# Mutating a minibinder against thioredoxin

The target is thioredoxin from Paenibacillaceae.

Target sequence: MSLTTVNDATYLDHISDGGVTVIDFTAVWCPPCKTLLPILEELSTEYAGKVNILKVDCDDSPEAASAFGVMSMPTVLVLHRGEPVEKLVGLRPKSVYQSVLSRYIG

Starting binder sequence: SYLEILEEILEELKRMKREGNFTRREVRKKLMRIAIEELGGALGARAFVDLLFREAGKDEGKAEEFYKALEEKDADEAIKVLEEFIREVR

Predicted complex (target, then binder):
Amino acid sequence: MSLTTVNDATYLDHISDGGVTVIDFTAVWCPPCKTLLPILEELSTEYAGKVNILKVDCDDSPEAASAFGVMSMPTVLVLHRGEPVEKLVGLRPKSVYQSVLSRYIG
Amino acid sequence: SYLEILEEILEELKRMKREGNFTRREVRKKLMRIAIEELGGALGARAFVDLLFREAGKDEGKAEEFYKALEEKDADEAIKVLEEFIREVR
Repeated sequence: MSLTTVNDATYLDHISDGGVTVIDFTAVWCPPCKTLLPILEELSTEYAGKVNILKVDCDDSPEAASAFGVMSMPTVLVLHRGEPVEKLVGLRPKSVYQSVLSRYIG
Repeated sequence: SYLEILEEILEELKRMKREGNFTRREVRKKLMRIAIEELGGALGARAFVDLLFREAGKDEGKAEEFYKALEEKDADEAIKVLEEFIREVR
């Protein structure tokens, strides 16, 4: 499934109150971000109905990036019930994201 | 100061009650925005509430009571708990 794109004006609206939200802080000129995108799309399908996966372009949305201390791309932020619980800097194997998500989806 | 932030939150909750938009989603968004403005982000709404009550005074379970009222969408109870805490801290 394709990921929902959000920005400085909308990202807070898309954070789930009761579930798991993932935010991919990305950029157009970021080669590892391009590698991460299909991994997150697989995860969005795999966890359909359980995880809300969002995409933020840091060049378009510097306030969102700054609010969570994103210093480099890609950075994946995981929130559970609206609370930040994990920050994964850099491209990781899919299994790392799966391990993190399984911790909170129960 | 943390007390001044709590006073701001109280006024925003009263406004939300008057406007008829006192919901879990809207309250969470407001709290997170205030946290970003005042602390530079990095906190969810619950962690922010816990921090404020702890730092402004003796919490004594008031943060839990306040957040429970927010989750239950009980504007009157949330406002009451926060007003009482602020009064005790002043």

Every structure and binding change here is a computational prediction, not a measurement.

## R33->K/E37->K/D50->N

What is the binding outcome of the binder mutations R33->K/E37->K/D50->N?

Result: No meaningful shift is predicted, so the starting design remains the reference, the best design so far. On binder helix 2, K33 rests against target L12 as arginine does, plausibly because both have a long hydrocarbon stem. Positions 37 and 50 make no lasting target contact before or after.

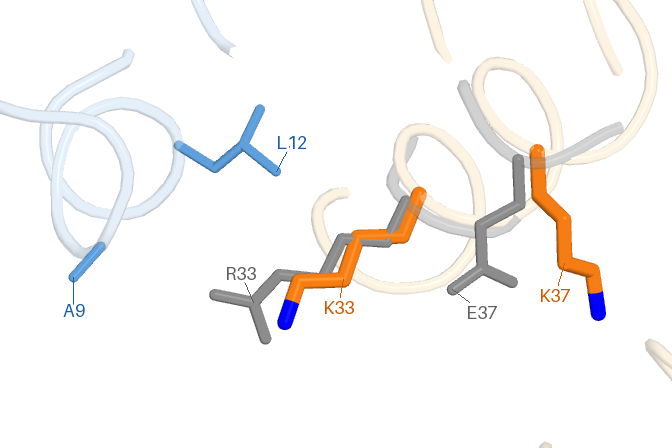
R33->K/E37->K near target A9 and L12, with old side chains gray, new ones orange and target residues blue. Throughout, dashed lines are the polar contacts of just the one model drawn; only those that persist from model to model count as bonds in the text.

## V49->T/E65->K/K73->E

Is binding lost with V49->T/E65->K/K73->E?

Result: No, predicted binding improves, and this mutant becomes the reference. The positions lie in helix 3, helix 4 and a loop, and none holds onto the target in either form. Elsewhere, binder R24 settles against target D17, while binder R25 eases off target D13. These shifts do not clearly explain the gain.

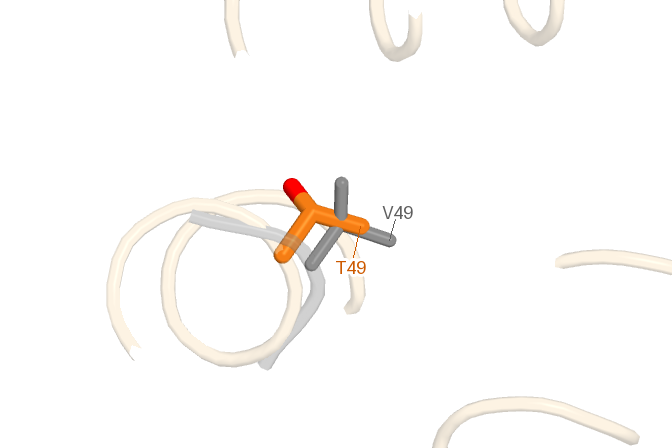
V49->T, with no target residue near enough to draw.

## G41->Q

Is G41->Q favourable or unfavourable for binding?

Result: Strongly favourable in the prediction, and the mutation is carried forward. This loop position only grazes target A67, as glycine or as glutamine. The contacts change elsewhere: binder R28 and M32 gain packing against target R81 and P84 respectively, while binder R24 leaves target D17 and binder E71 loses a salt bridge to target R81. Replacing a flexible glycine may steady the loop and reseat helix 2.

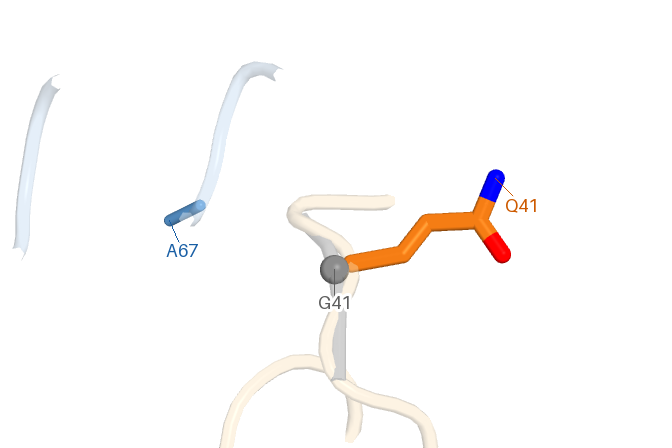
G41->Q beside target A67.

## K29->R/I36->L/Q41->M/G44->Y

What consequence does K29->R/I36->L/Q41->M/G44->Y have for binding?

Result: Predicted binding becomes far weaker, and the mutant cannot be placed reliably on the target. In the reference, binder K29 pairs with target D13, I36 and Q41 lie by target A67, and loop residue G44 skims target G82, E83 and P84. A tyrosine ring may not fit there, although any of the four mutations could contribute.

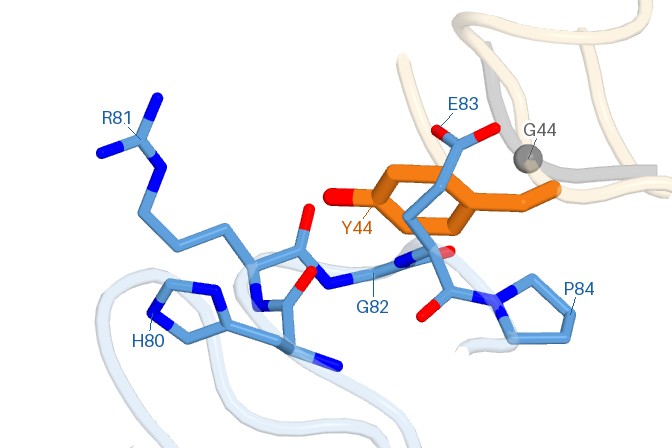
G44->Y laid onto the reference pose, near target G82, E83 and P84.

## R25->K

Does R25->K help or harm binding?

Result: Neither, really, according to the prediction, and the reference stays. On helix 2, R25 leans on target D13 and hydrogen-bonds to its backbone, whereas K25 lies against target D17. Trading one acidic neighbour for another appears to be an even exchange.

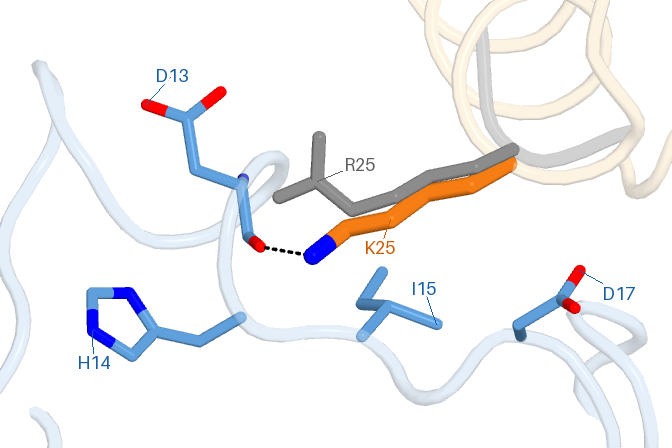
R25->K with target D13, H14, I15 and D17.

## K29->R/Q41->I/A47->R

With K29->R/Q41->I/A47->R, does the binder become less sticky toward the target?

Result: Yes, it is predicted to be less sticky, and the mutations are dropped. R29 keeps lysine's packing and its salt bridge to target D13, I41 still brushes target A67, and the backbone at 47 still bonds to target E83. The contacts therefore leave the decline unexplained. Branched isoleucine might suit the loop less well than glutamine.

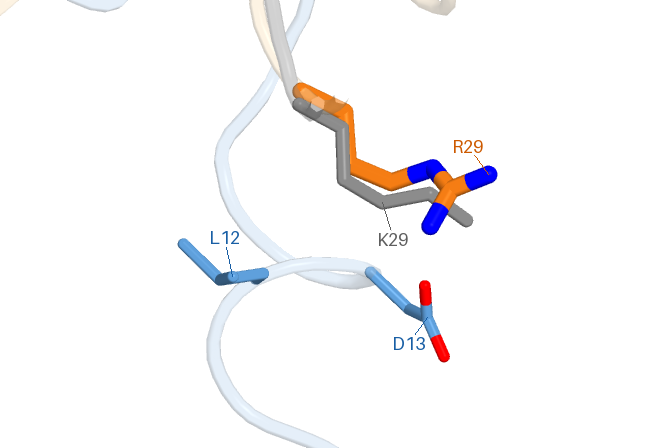
K29->R beside target L12 and D13.

## R25->K/F48->L/A56->M/K58->G

What is the binding outcome of R25->K/F48->L/A56->M/K58->G?

Result: A predicted improvement, and all four mutations enter the reference. Position 25 again moves from target D13 to D17. Positions 48 and 56 in helix 3 and 58 in a loop have no persistent target contact in either form. Since R25->K alone looks neutral, the gain probably involves these other mutations, perhaps through the binder's own packing.

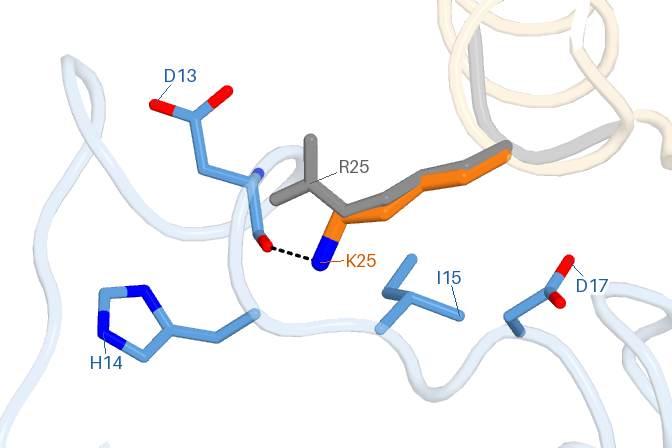
R25->K among target D13, H14, I15 and D17.

## R33->K

Is binding lost with R33->K alone?

Result: No, predicted binding is preserved, and the reference keeps arginine. Either side chain lies against target L12. Leucine offers no charge to pair with, so the hydrocarbon stem probably matters more here than the kind of charged tip.

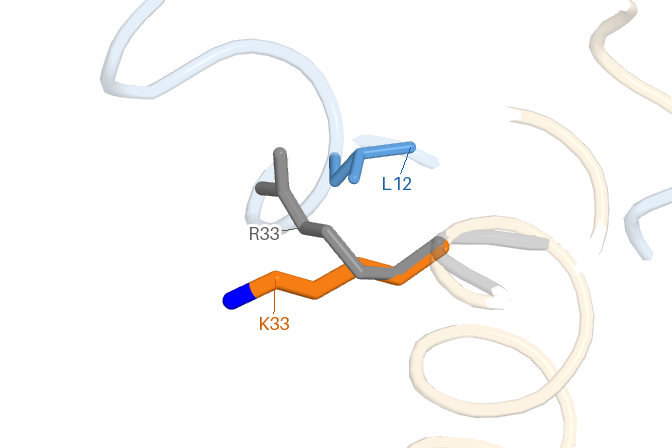
R33->K beside target L12.

## K25->N/R33->K/Y67->R

Is K25->N/R33->K/Y67->R favourable or unfavourable?

Result: Unfavourable in the prediction, so the reference stands. N25 stays against target D17 and adds a hydrogen bond to its backbone, K33 now only grazes target L12, and binder position 67 remains off the interface. Meanwhile, binder R28 leaves target R81 and bonds to the backbone of target L12 and I15. That rearrangement may cost more than the new hydrogen bonds return.

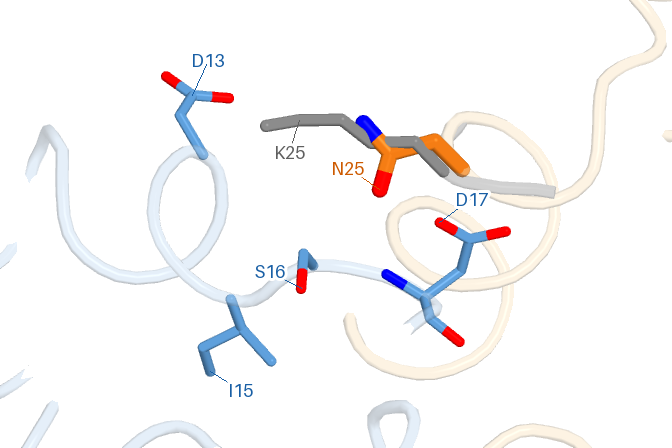
K25->N with target D13, I15, S16 and D17.

## R33->A/A45->G/R46->A/E71->D

What does R33->A/A45->G/R46->A/E71->D do to binding?

Result: Modelled binding becomes weaker, and the mutant is set aside. Positions 45 and 46 in helix 3 keep their hydrogen bonds to target E83, which come from the binder's backbone. However, A33 hardly reaches target L12, and D71 in helix 4 lacks the salt bridge to target R81 that E71 makes in the current reference. Lost reach is a plausible cause, though no single mutation is isolated.

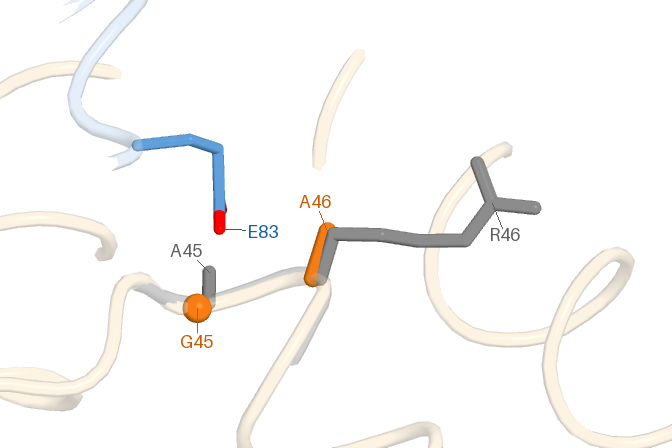
A45->G/R46->A beside target E83.

## R24->H/K29->Y/M32->D/Q41->M

Does R24->H/K29->Y/M32->D/Q41->M help or harm?

Result: It harms predicted binding greatly, leaving no dependable bound arrangement. In the reference, binder M32 nestles among target L12, I15 and P84, a nonpolar patch ill suited to aspartate's charge. Tyrosine also cannot replace the salt bridge from K29 to target D13. Both are reasonable suspects, but R24->H and Q41->M cannot be cleared merely because those positions make little or no contact.

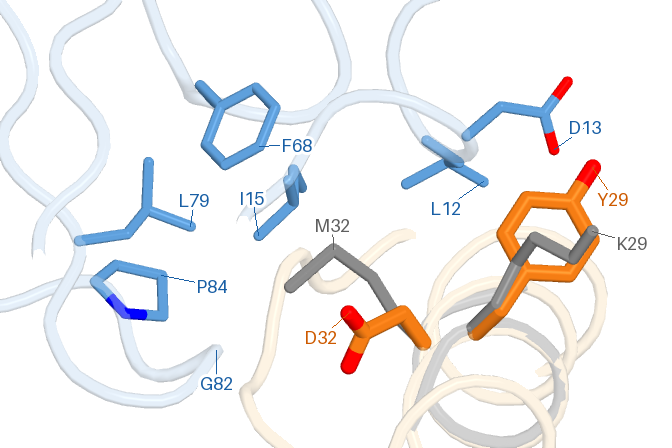
K29->Y/M32->D laid onto the reference pose, near target L12, D13, I15 and P84.

## K29->R/Q41->K/G44->T

Does K29->R/Q41->K/G44->T make the binder less sticky?

Result: Yes, far less sticky by prediction, and its position on the target becomes uncertain. Arginine at 29 keeps the bridge to target D13 in an earlier mutant, which directs suspicion toward the loop. Threonine may crowd target G82, E83 and P84 where glycine just fits, and replacing Q41 beside target A67 may add to the damage.

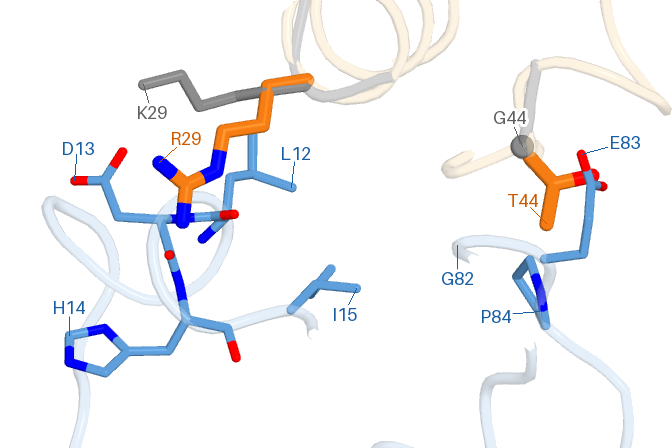
K29->R/G44->T laid onto the reference pose, near target L12, D13, G82, E83 and P84.

## R33->K/E38->K/L48->F/K65->E

How does binding fare with R33->K/E38->K/L48->F/K65->E?

Result: There is no meaningful computed shift, and the reference is unchanged. K33 touches target L12 more lightly than arginine, while the other positions stay without stable target contacts. L48->F and K65->E undo earlier accepted mutations, suggesting that neither L48 nor K65 is essential.

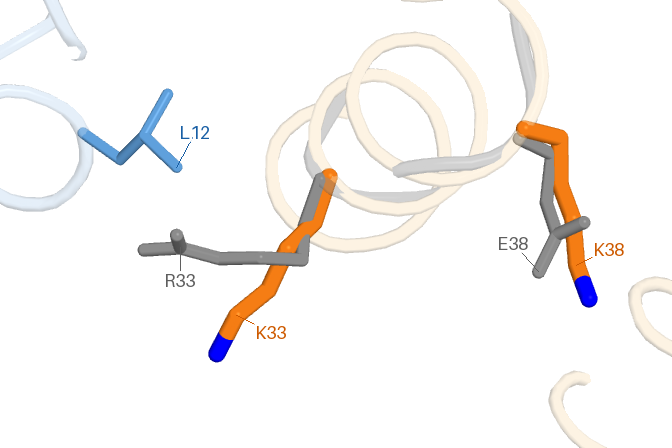
R33->K/E38->K with target L12.

## A42->W

Is binding lost with A42->W?

Result: Yes, predicted binding declines sharply, and no trustworthy complex emerges. In the reference, loop residue A42 tucks against target A67 and F68, with a hydrogen bond between its backbone and that of A67. Here a single mutation is responsible. Tryptophan is probably too bulky to let the two backbones approach.

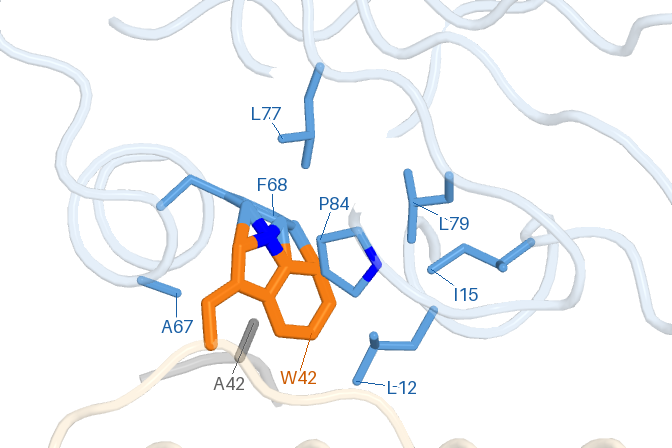
A42->W among target L12, I15, A67, F68, L77, L79 and P84.

## K25->R/K29->N/I36->V/A47->H

Is K25->R/K29->N/I36->V/A47->H favourable or unfavourable?

Result: Unfavourable as modelled, so it is not kept. R25 gives up target D17 for a light touch on S16. N29 bonds to the backbone of target L12 but loses the salt bridge to D13, which binder R33 takes up. V36 still meets target A67, while H47 loses the backbone hydrogen bond to target E83. Binder R28 also loses its bond to target R81, so several losses may add up.

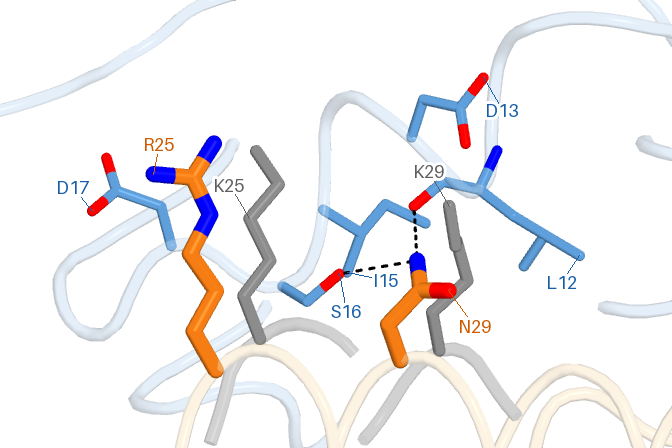
K25->R/K29->N near target L12, D13, S16 and D17.

## R24->G/G40->P/A42->K/A45->V

What consequence does R24->G/G40->P/A42->K/A45->V have?

Result: Binding is expected to be far weaker, with no reliable placement. In the reference, R24 has no lasting contact, G40 skims target A67, and the A45 backbone bonds to target E83. Lysine at 42 brings length and charge to alanine's snug site by target A67 and F68, while proline may distort the loop. Their separate effects are unknown.

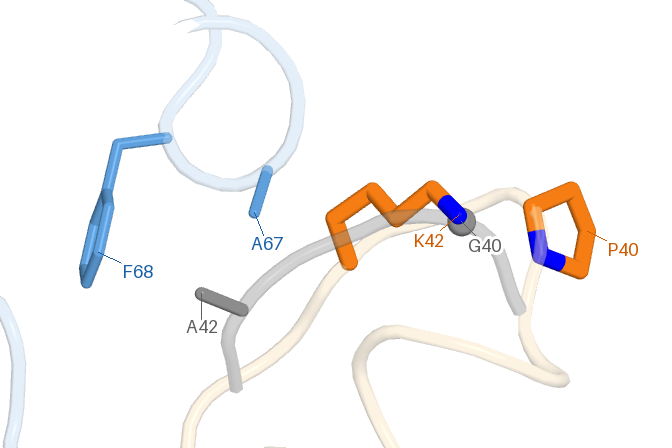
G40->P/A42->K laid onto the reference pose, beside target A67 and F68.

## R28->Q/A42->W/G44->N/A45->N

Does R28->Q/A42->W/G44->N/A45->N help or harm?

Result: It harms predicted binding severely, and the bound geometry is unresolved. A42->W does this alone and could suffice here. In addition, glutamine may not span the backbones of target D17 and R81 as R28 does, and asparagines at 44 and 45 may crowd the approach to target E83.

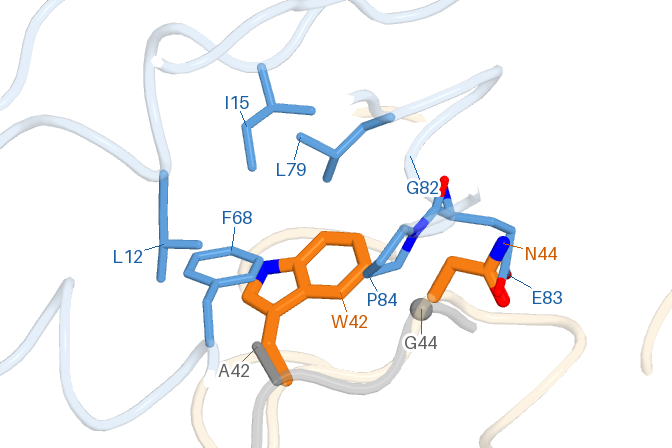
A42->W/G44->N laid onto the reference pose, near target F68, L79, G82, E83 and P84.

## The best design and what the target asks for

The best design carries R25->K/G41->Q/F48->L/V49->T/A56->M/K58->G/E65->K/K73->E. It is predicted to bind far better than the start, with a confidently modelled interface.

Its sequence: SYLEILEEILEELKRMKREGNFTRKEVRKKLMRIAIEELGQALGARALTDLLFREMGGDEGKAEKFYKALEEEDADEAIKVLEEFIREVR

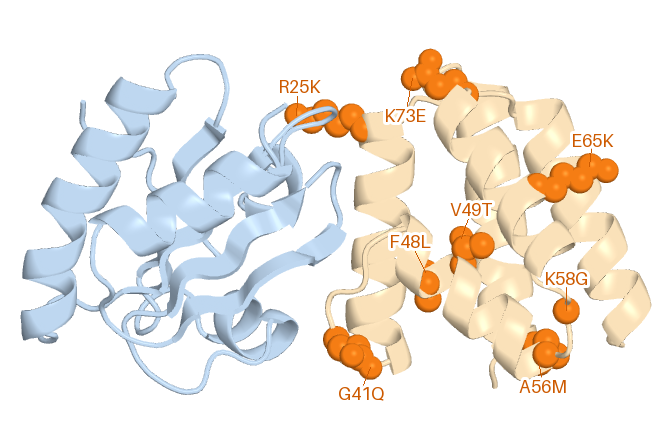
The whole complex, with the target pale blue, the binder pale orange and side chains that differ from the start as orange spheres.

Along binder helix 2, the predictions favour a nonpolar centre, with M32 against target L12, I15 and P84, and I36 against target A67. Long, positive side chains surround it: K29 pairs with target D13, R28 bonds to the backbones of target D17 and R81, and either lysine or arginine serves at 25 and 33. From helix 4, glutamate at 71 reaches target R81.

In the binder loop, the predictions favour small residues at 42 and 44, and glutamine at 41, whose large benefit appears indirect. Just beyond, the backbone of binder residues 45 to 47 holds target E83.

Above all, the predictions argue against bulk at 42. With less certainty, because those mutations come in groups, they also disfavour replacing G44, placing a negative charge at 32, and shortening the side chains at 29, 33 and 71.